# Tuning a nanobody against ribosomal protein bS6

A tryptophan on a loop is the landmark of this site on small ribosomal subunit protein bS6 from Leptospira biflexa serovar Patoc. The binder is a 117-residue nanobody, numbered sequentially along its chain. All structures and outcomes here come from comparing computed models, not from measurements.

Target sequence: MRNYEITNILREGNVEETKSAVKELLSKYNFTIQGEEDWGSKRLWHPVGQDEQGHFTLIKCSGSPTEVAKIEHEFKLNVNILKTLVIRANG

Starting nanobody: EVQLVESGGGLVQPGGSLTLSCAASGFTVRRALMAWYRQAPGKKRELVAYIIGEDYTDYMKSVKGRFTISRDNAKNSVYLQMNSLRAEDTAVYYCAAFDFRTGDDYWGQGTLVTVSS

Structure prediction before any mutation:
Amino acid sequence: MRNYEITNILREGNVEETKSAVKELLSKYNFTIQGEEDWGSKRLWHPVGQDEQGHFTLIKCSGSPTEVAKIEHEFKLNVNILKTLVIRANG
Amino acid sequence: EVQLVESGGGLVQPGGSLTLSCAASGFTVRRALMAWYRQAPGKKRELVAYIIGEDYTDYMKSVKGRFTISRDNAKNSVYLQMNSLRAEDTAVYYCAAFDFRTGDDYWGQGTLVTVSS
């Protein structure tokens, strides 16, 4: 088991629904959520399609490294998740 | 205070190489999205490359294979290795940092790269 910091950049307009979907997917793959932070809407370093802003969220969690690729794939399928950045919490 | 200080710009002939450096203070480059942008005269500033996490890098298509972004966490610095330079690469190059926790962005003052015979 390893600790992760998962930053999701969400499309505006459906933020709370998308946050719930993210947490459901993490639970489905046996990740334990340890914390959640909402960083609000920010301008993106580079536009994603037509989106020049996104809603930044952070989830601190723990889970199996072998499941990370599956979570990343699932997040990529969600049209309301503009970008996912998974960082191992090792300093 | 957060500071980004670029260096390494200059005049170089087509086909030549330069290494740009960005020294950061006031935050840790390992935990930020670090990027190089460039702005040619009369053009919009454009993203050239960025690095985040341990392994993730990305590049604009016109520089892919010629430019390499890298990070030295011990020196709290980011680099852009530019090879096979072309006249179209002439621009002021900016180092930028994006702190996702705060949504703040930080920019250096820029360093000029001129590719000319």
């Amino acid at each position: 088991m390893r600790n992760y910091e998962i930053t999701n950049i969400l499309r505006e307009g459906n933020v709370e629904e998308t946050k719930s979907a993210v947490k459901e997917l993490l639970s489905k793959y046996n990740f334990t959520i340890q914390g959640e932070e909402d960083w609000g809407s920010k301008r993106l370093w580079h536009p994603v399609g037509q989106d020049e802003q996104g809603h930044f969220t952070l989830i601190k969690c723990s889970g199996s490294p072998t499941e990370v690729a599956k979570i990343e794939h699932e997040f990529k399928l969600n049209v309301n998740i503009l970008k996912t950045l998974v960082i191992r919490a090792n300093g | 205070e957060v500071q980004l200080v670029e260096s390494g710009g200059g005049l170089v002939q087509p086909g030549g190489s330069l290494t740009l450096s960005c020294a950061a203070s006031g935050f840790t480059v390992r935990r930020a999205l670090m990027a190089w942008y460039r702005q040619a005269p009369g053009k919009k500033r454009e993203l050239v490359a960025y690095i985040i996490g341990e392994d993730y890098t990305d590049y604009m298509k016109s520089v892919k294979g010629r430019f390499t972004i890298s990070r030295d966490n011990a020196k709290n610095s980011v680099y852009l290795q530019m090879n096979s330079l072309r006249a179209e690469d002439t621009a002021v190059y900016y180092c930028a940092a994006f702190d996702f926790r705060t949504g703040d962005d930080y920019w250096g003052q820029g360093t000029l790269v001129t590719v000319s015979s």

At the start, the binder's Leu33, Tyr50, Phe98 and Phe100 surround that tryptophan, Trp45, drawing on all three binding loops (CDR1 to CDR3). Its framework residue Tyr37 hydrogen-bonds to the tryptophan's backbone.

1. Glu54Pro/Phe100Leu changes a CDR2 glutamate salt-bridged to target Arg88 and a CDR3 ring lying against target Trp39, Trp45 and Phe56. The predicted effect on binding is neutral, so the starting design remains the current lead. The variant cannot be placed reliably, and either mutation could be masking the other.

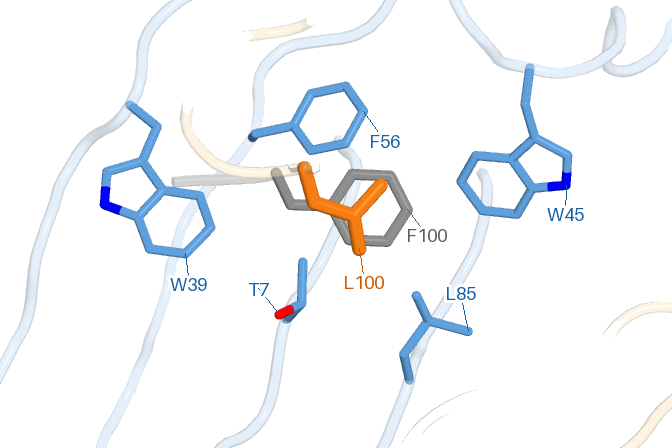
Phe100Leu near target Trp39, Trp45, Phe56 and Leu85, with the old side chain gray, the new one orange and target residues blue. These views use one predicted model apiece and draw its polar contacts as dashes; the text follows the consensus of the predictions, so the two can differ.

2. Phe98Tyr adds a hydroxyl to a CDR3 ring that rests on target Trp45. The variant is predicted to associate slightly more readily and becomes the current lead. Tyr98 keeps the packing and hydrogen-bonds to the backbone of target Arg43, which probably explains the gain.

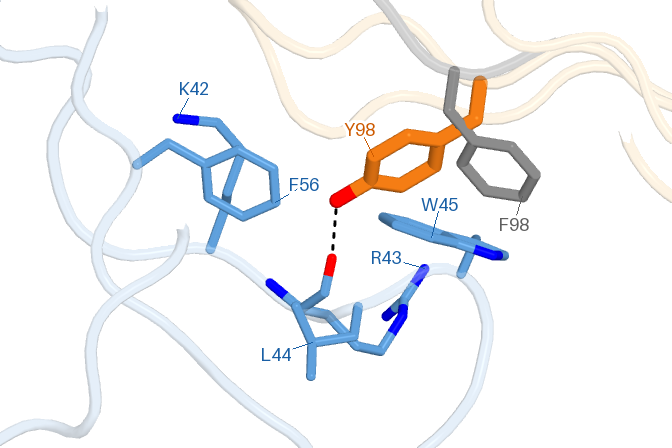
Phe98Tyr beside target Lys42, Arg43, Leu44, Trp45 and Phe56.

3. Glu54Asp shortens a side chain that now only grazes target Ile87, Arg88 and Gly91. Predicted affinity stays about the same, and Glu54 is retained. Asp54 finds no lasting partner, and the binder shifts, losing Tyr98's bond to target Arg43 while that ring meets target Lys42. The contacts do not explain why this costs so little.

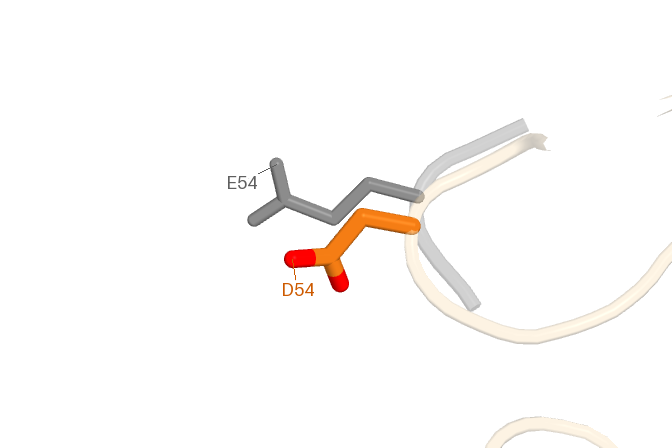
Glu54Asp, with the old binder overlaid on the new pose and no target residue close enough to draw.

4. Glu54Leu puts a hydrophobic side chain at the same peripheral position. It slightly weakens predicted binding and is dropped. Leu54 makes no stable contact, although the binder's Arg30 and Arg31 gain some near the target's C-terminus. Leaving a greasy group unburied may be the cost.

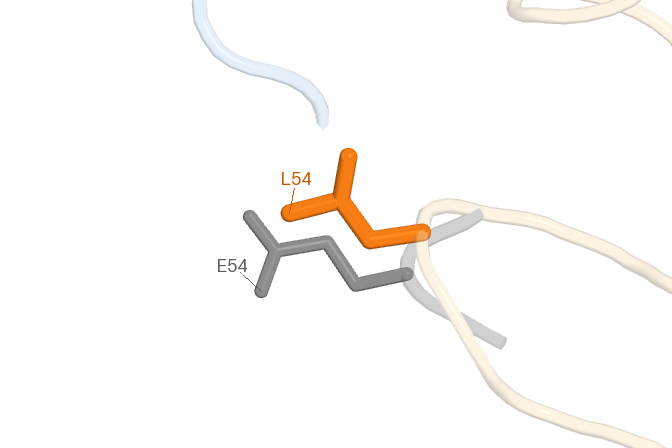
Glu54Leu, with the old binder overlaid on the new pose and no target residue in range.

5. Arg30Ser/Tyr98Phe trims a CDR1 arginine that brushes target Asn90 and removes the hydroxyl from the tyrosine contacting target Arg43 and Trp45. With this pair, modelled association seems to deteriorate, and the current lead stands. The pose is uncertain. Losing the bond to Arg43 is a plausible cause, though this trial cannot separate the mutations.

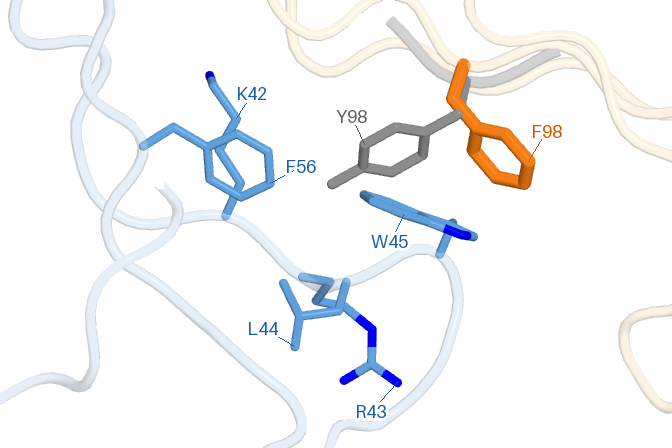
Tyr98Phe with target Lys42, Arg43, Leu44, Trp45 and Phe56.

6. Arg31Ser/Phe100Leu replaces an arginine that began paired with target Glu5 but now lacks a steady partner, and a phenylalanine touching target Trp39, Trp45, Phe56 and Leu85, its backbone bonded to Lys42. The predicted effect is favorable, and both mutations are carried forward. Ser31 makes no lasting contact, and Leu100 packs only against Trp45. Contacts alone do not explain the gain, though a smaller residue at 100 may fit more comfortably.

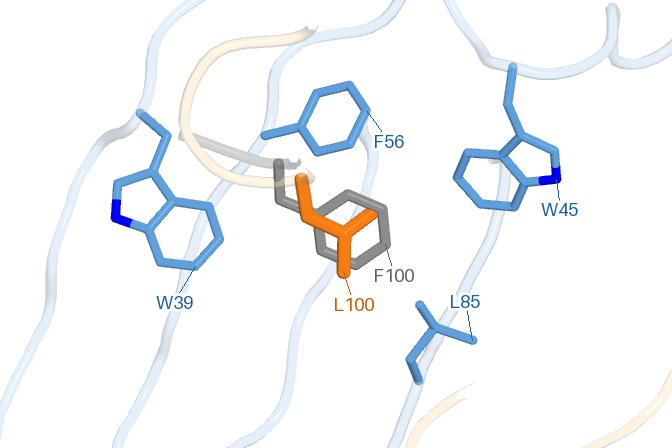
Phe100Leu among target Trp39, Trp45, Phe56 and Leu85.

7. Val29Ile/Arg30Ser alters two CDR1 residues with no consistent hold on the target. The variant is expected to associate more readily and becomes the current lead. Neither new residue engages the target, so the benefit may be indirect, perhaps through loop shape or reduced positive charge. Neither mutation can be credited alone.

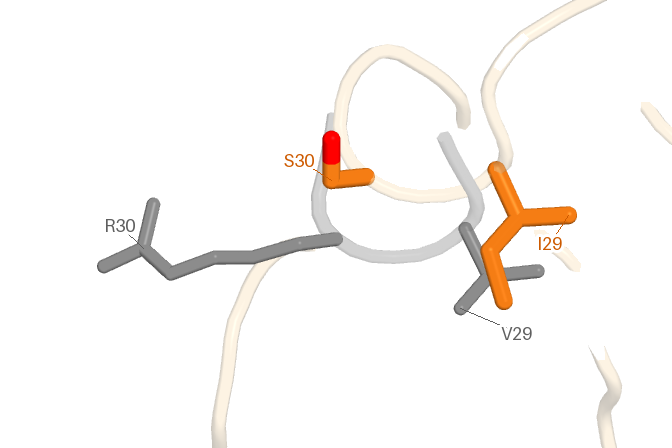
Val29Ile and Arg30Ser, with no target residue near enough to show.

8. Thr102Gln lengthens a CDR3 residue that skims target Lys42. Predicted affinity goes down, so Thr102 stays. Glutamine touches Lys42 just as lightly, while the binder's Tyr98 loses the packing it has by now acquired against target Leu44 and Phe56. The branched threonine may help hold CDR3 in position.

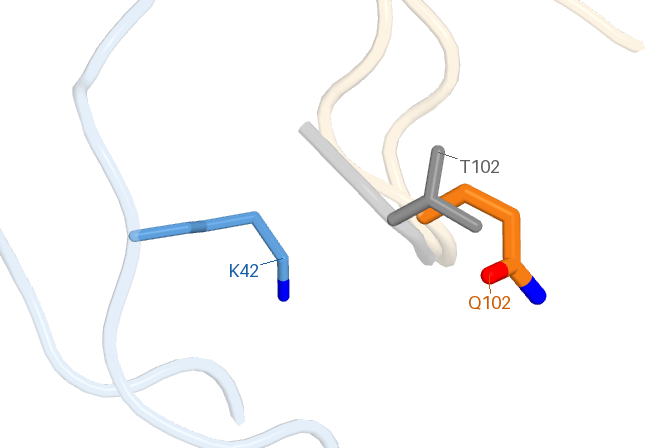
Thr102Gln next to target Lys42.

9. Leu33Glu/Ile52Leu changes a CDR1 leucine on target Trp45 and a CDR2 isoleucine on target Leu85 and Ile87. The pair greatly weakens predicted binding and is discarded. In a shifted pose, Glu33 still touches Trp45, hydrogen-bonds to target His46 and forms a salt bridge with target Lys83, while Leu52 meets Lys83 and Leu85. However, binder Tyr37 loses its hydrogen bond to Trp45, and Tyr50 its packing there. A charge in this hydrophobic cluster may cost more than its new bonds repay, although Ile52Leu could share the blame.

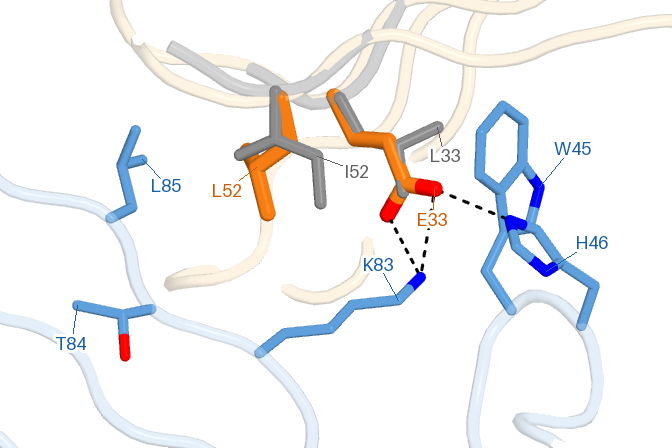
Leu33Glu and Ile52Leu near target Trp45, His46, Lys83 and Leu85, with the old binder overlaid on the new pose.

10. Tyr56Leu/Arg101Met replaces a CDR2 tyrosine resting on target Leu85 and a CDR3 arginine that pairs with target Glu37, lies against Trp39 and bonds through its backbone to Lys42. With these mutations, modelled association seems to deteriorate sharply, and neither is kept. No dependable pose emerges, so the loss could reflect the missing ring, the missing charge or both.

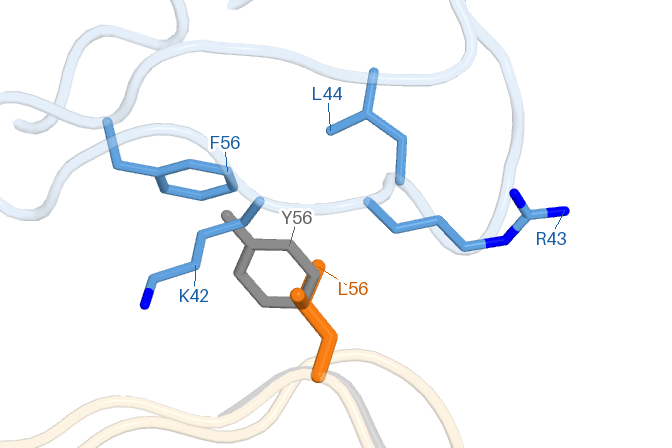
Tyr56Leu with target Lys42, Arg43, Leu44 and Phe56, the old binder overlaid on the new pose.

11. Asp99Arg reverses the charge of a CDR3 residue with no stable target contact. The predicted effect is strongly detrimental, and Asp99 stays. The variant's placement is unreliable. Sitting between Tyr98 and Leu100, the aspartate may support a loop shape that a long, positive side chain upsets.

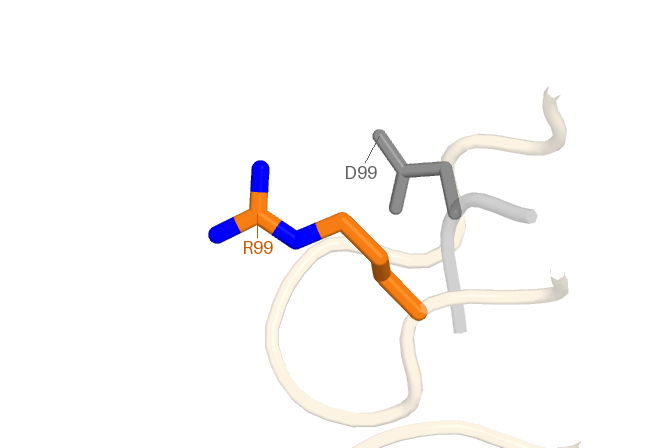
Asp99Arg, with no target residue within drawing distance.

12. Ala32Met enlarges a CDR1 residue that has no steady partner on the target. This variant is predicted to associate more readily and takes over as the current lead. Met32 has no such partner either, so contacts offer no explanation. It may fill space within the nanobody and steady the loop bearing Leu33.

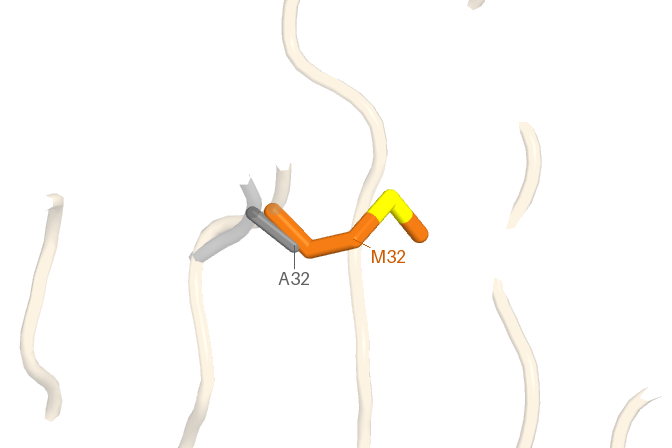
Ala32Met, with no target residue close enough to appear.

13. Tyr98Phe, now on its own, strips the hydroxyl from a residue that bonds to the backbone of target Arg43 and nestles against Leu44, Trp45 and Phe56. Predicted affinity goes down steeply, and tyrosine is retained. Phe98 keeps only Trp45, while binder Leu100 leaves target Leu85 and binder Arg101 loses its backbone bond to target Lys42. The hydroxyl appears to anchor this whole stretch of CDR3, consistent with trials 2 and 5.

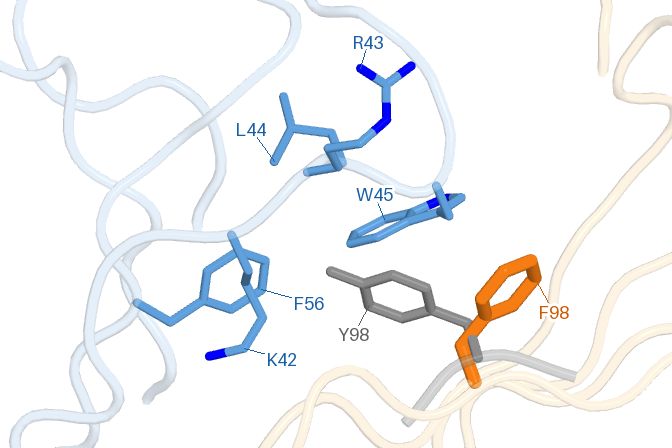
Tyr98Phe alongside target Lys42, Arg43, Leu44, Trp45 and Phe56.

14. Leu100Phe restores the original ring where leucine touches target Trp45 and Leu85 and bonds through its backbone to Lys42. It greatly weakens computed binding, so Leu100 stays. Phenylalanine keeps those contacts and adds target Trp39 and Phe56, yet neighboring Arg101 loses its own backbone bond to Lys42. The ring may crowd the loop, which suggests that leucine contributed to the gain in trial 6.

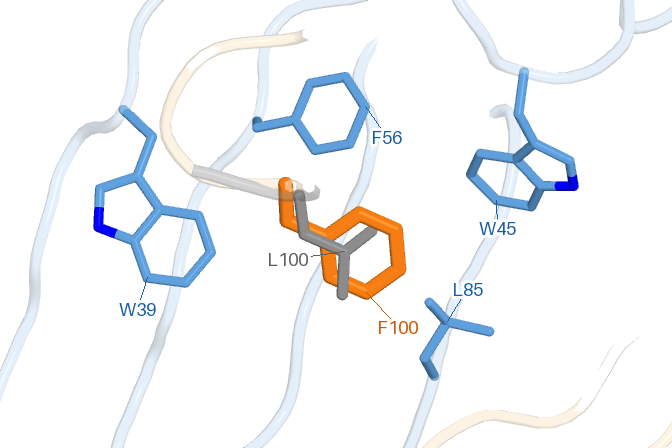
Leu100Phe among target Trp39, Trp45, Phe56 and Leu85.

15. Tyr50Met exchanges a CDR2 ring lying against target Trp45 for a flexible chain. With this mutation, predicted association seems to deteriorate, and the current lead is unchanged. Met50 still reaches Trp45, but a flat, rigid aromatic probably complements the tryptophan better.

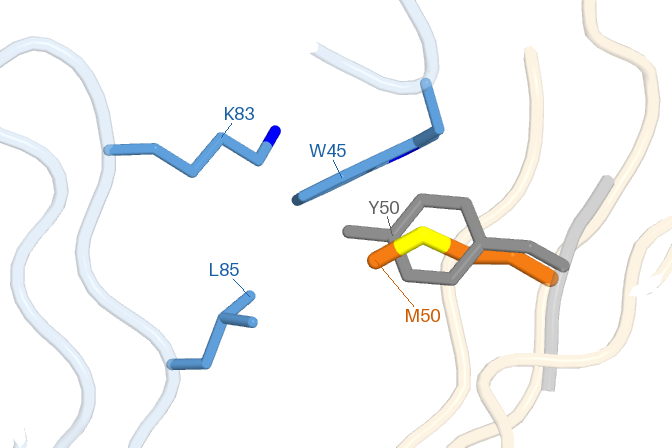
Tyr50Met near target Trp45, Lys83 and Leu85.

16. Arg101Met alone removes the charge from the residue contacting target Glu37, Trp39 and Lys42. The predicted effect is neutral, and Arg101 is kept. Methionine gives up the Glu37 salt bridge but preserves the Trp39 packing and the backbone bond to Lys42, so the charge looks dispensable. That points to Tyr56Leu, alone or in combination, as the likely problem in trial 10.

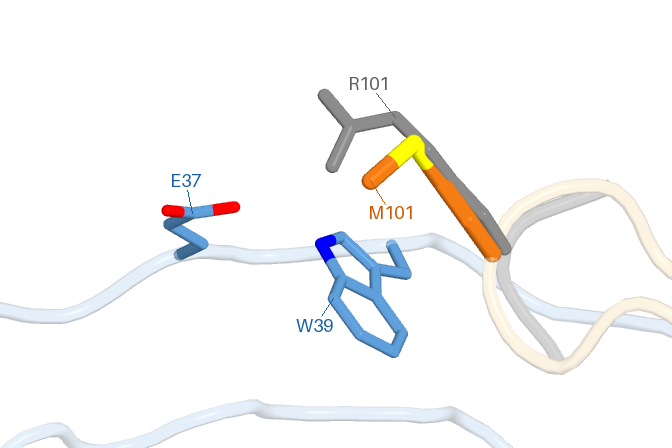
Arg101Met beside target Glu37 and Trp39.

The best design is the lead from trial 12, Val29Ile/Arg30Ser/Arg31Ser/Ala32Met/Phe98Tyr/Phe100Leu. It is predicted to bind far better than the starting nanobody, and its interface is modelled with confidence.

Final sequence: EVQLVESGGGLVQPGGSLTLSCAASGFTISSMLMAWYRQAPGKKRELVAYIIGEDYTDYMKSVKGRFTISRDNAKNSVYLQMNSLRAEDTAVYYCAAYDLRTGDDYWGQGTLVTVSS

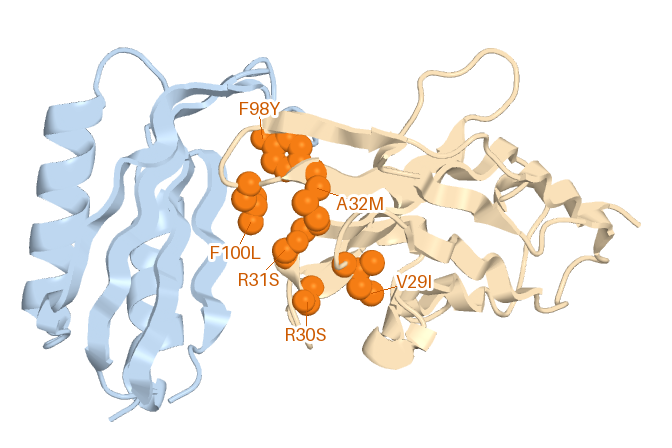
The whole final complex, with the target pale blue, the binder pale orange and side chains that differ from the start as orange spheres.

The predictions favor a hydrophobic, partly aromatic cradle for target Trp45, built from binder positions 33, 50, 98 and 100. They prefer tyrosine to phenylalanine at 98, where it bonds to the backbone of target Arg43, leucine to phenylalanine at 100, and tyrosine to methionine at 50. Framework Tyr37 and Leu47 hold target Trp45 and His46, though neither is tested.

Around that core, the favored design keeps Ile52 and Tyr56 against target Leu85, and an untested Asp58 paired with target Lys83. Binder position 101 accepts either arginine or methionine, both long enough to lie along target Trp39. Residues with little direct contact matter too: the models favor Met32, Asp99 and Thr102, along with the paired mutations that bring in Ile29, Ser30 and Ser31.

The predictions argue against arginine at 99, glutamine at 102, mildly against leucine at 54 and, less certainly, against a charge at 33 or losing the ring at 56. Overall, they appear to reward a well-seated CDR3 and an intact cradle more than extra contacts or salt bridges.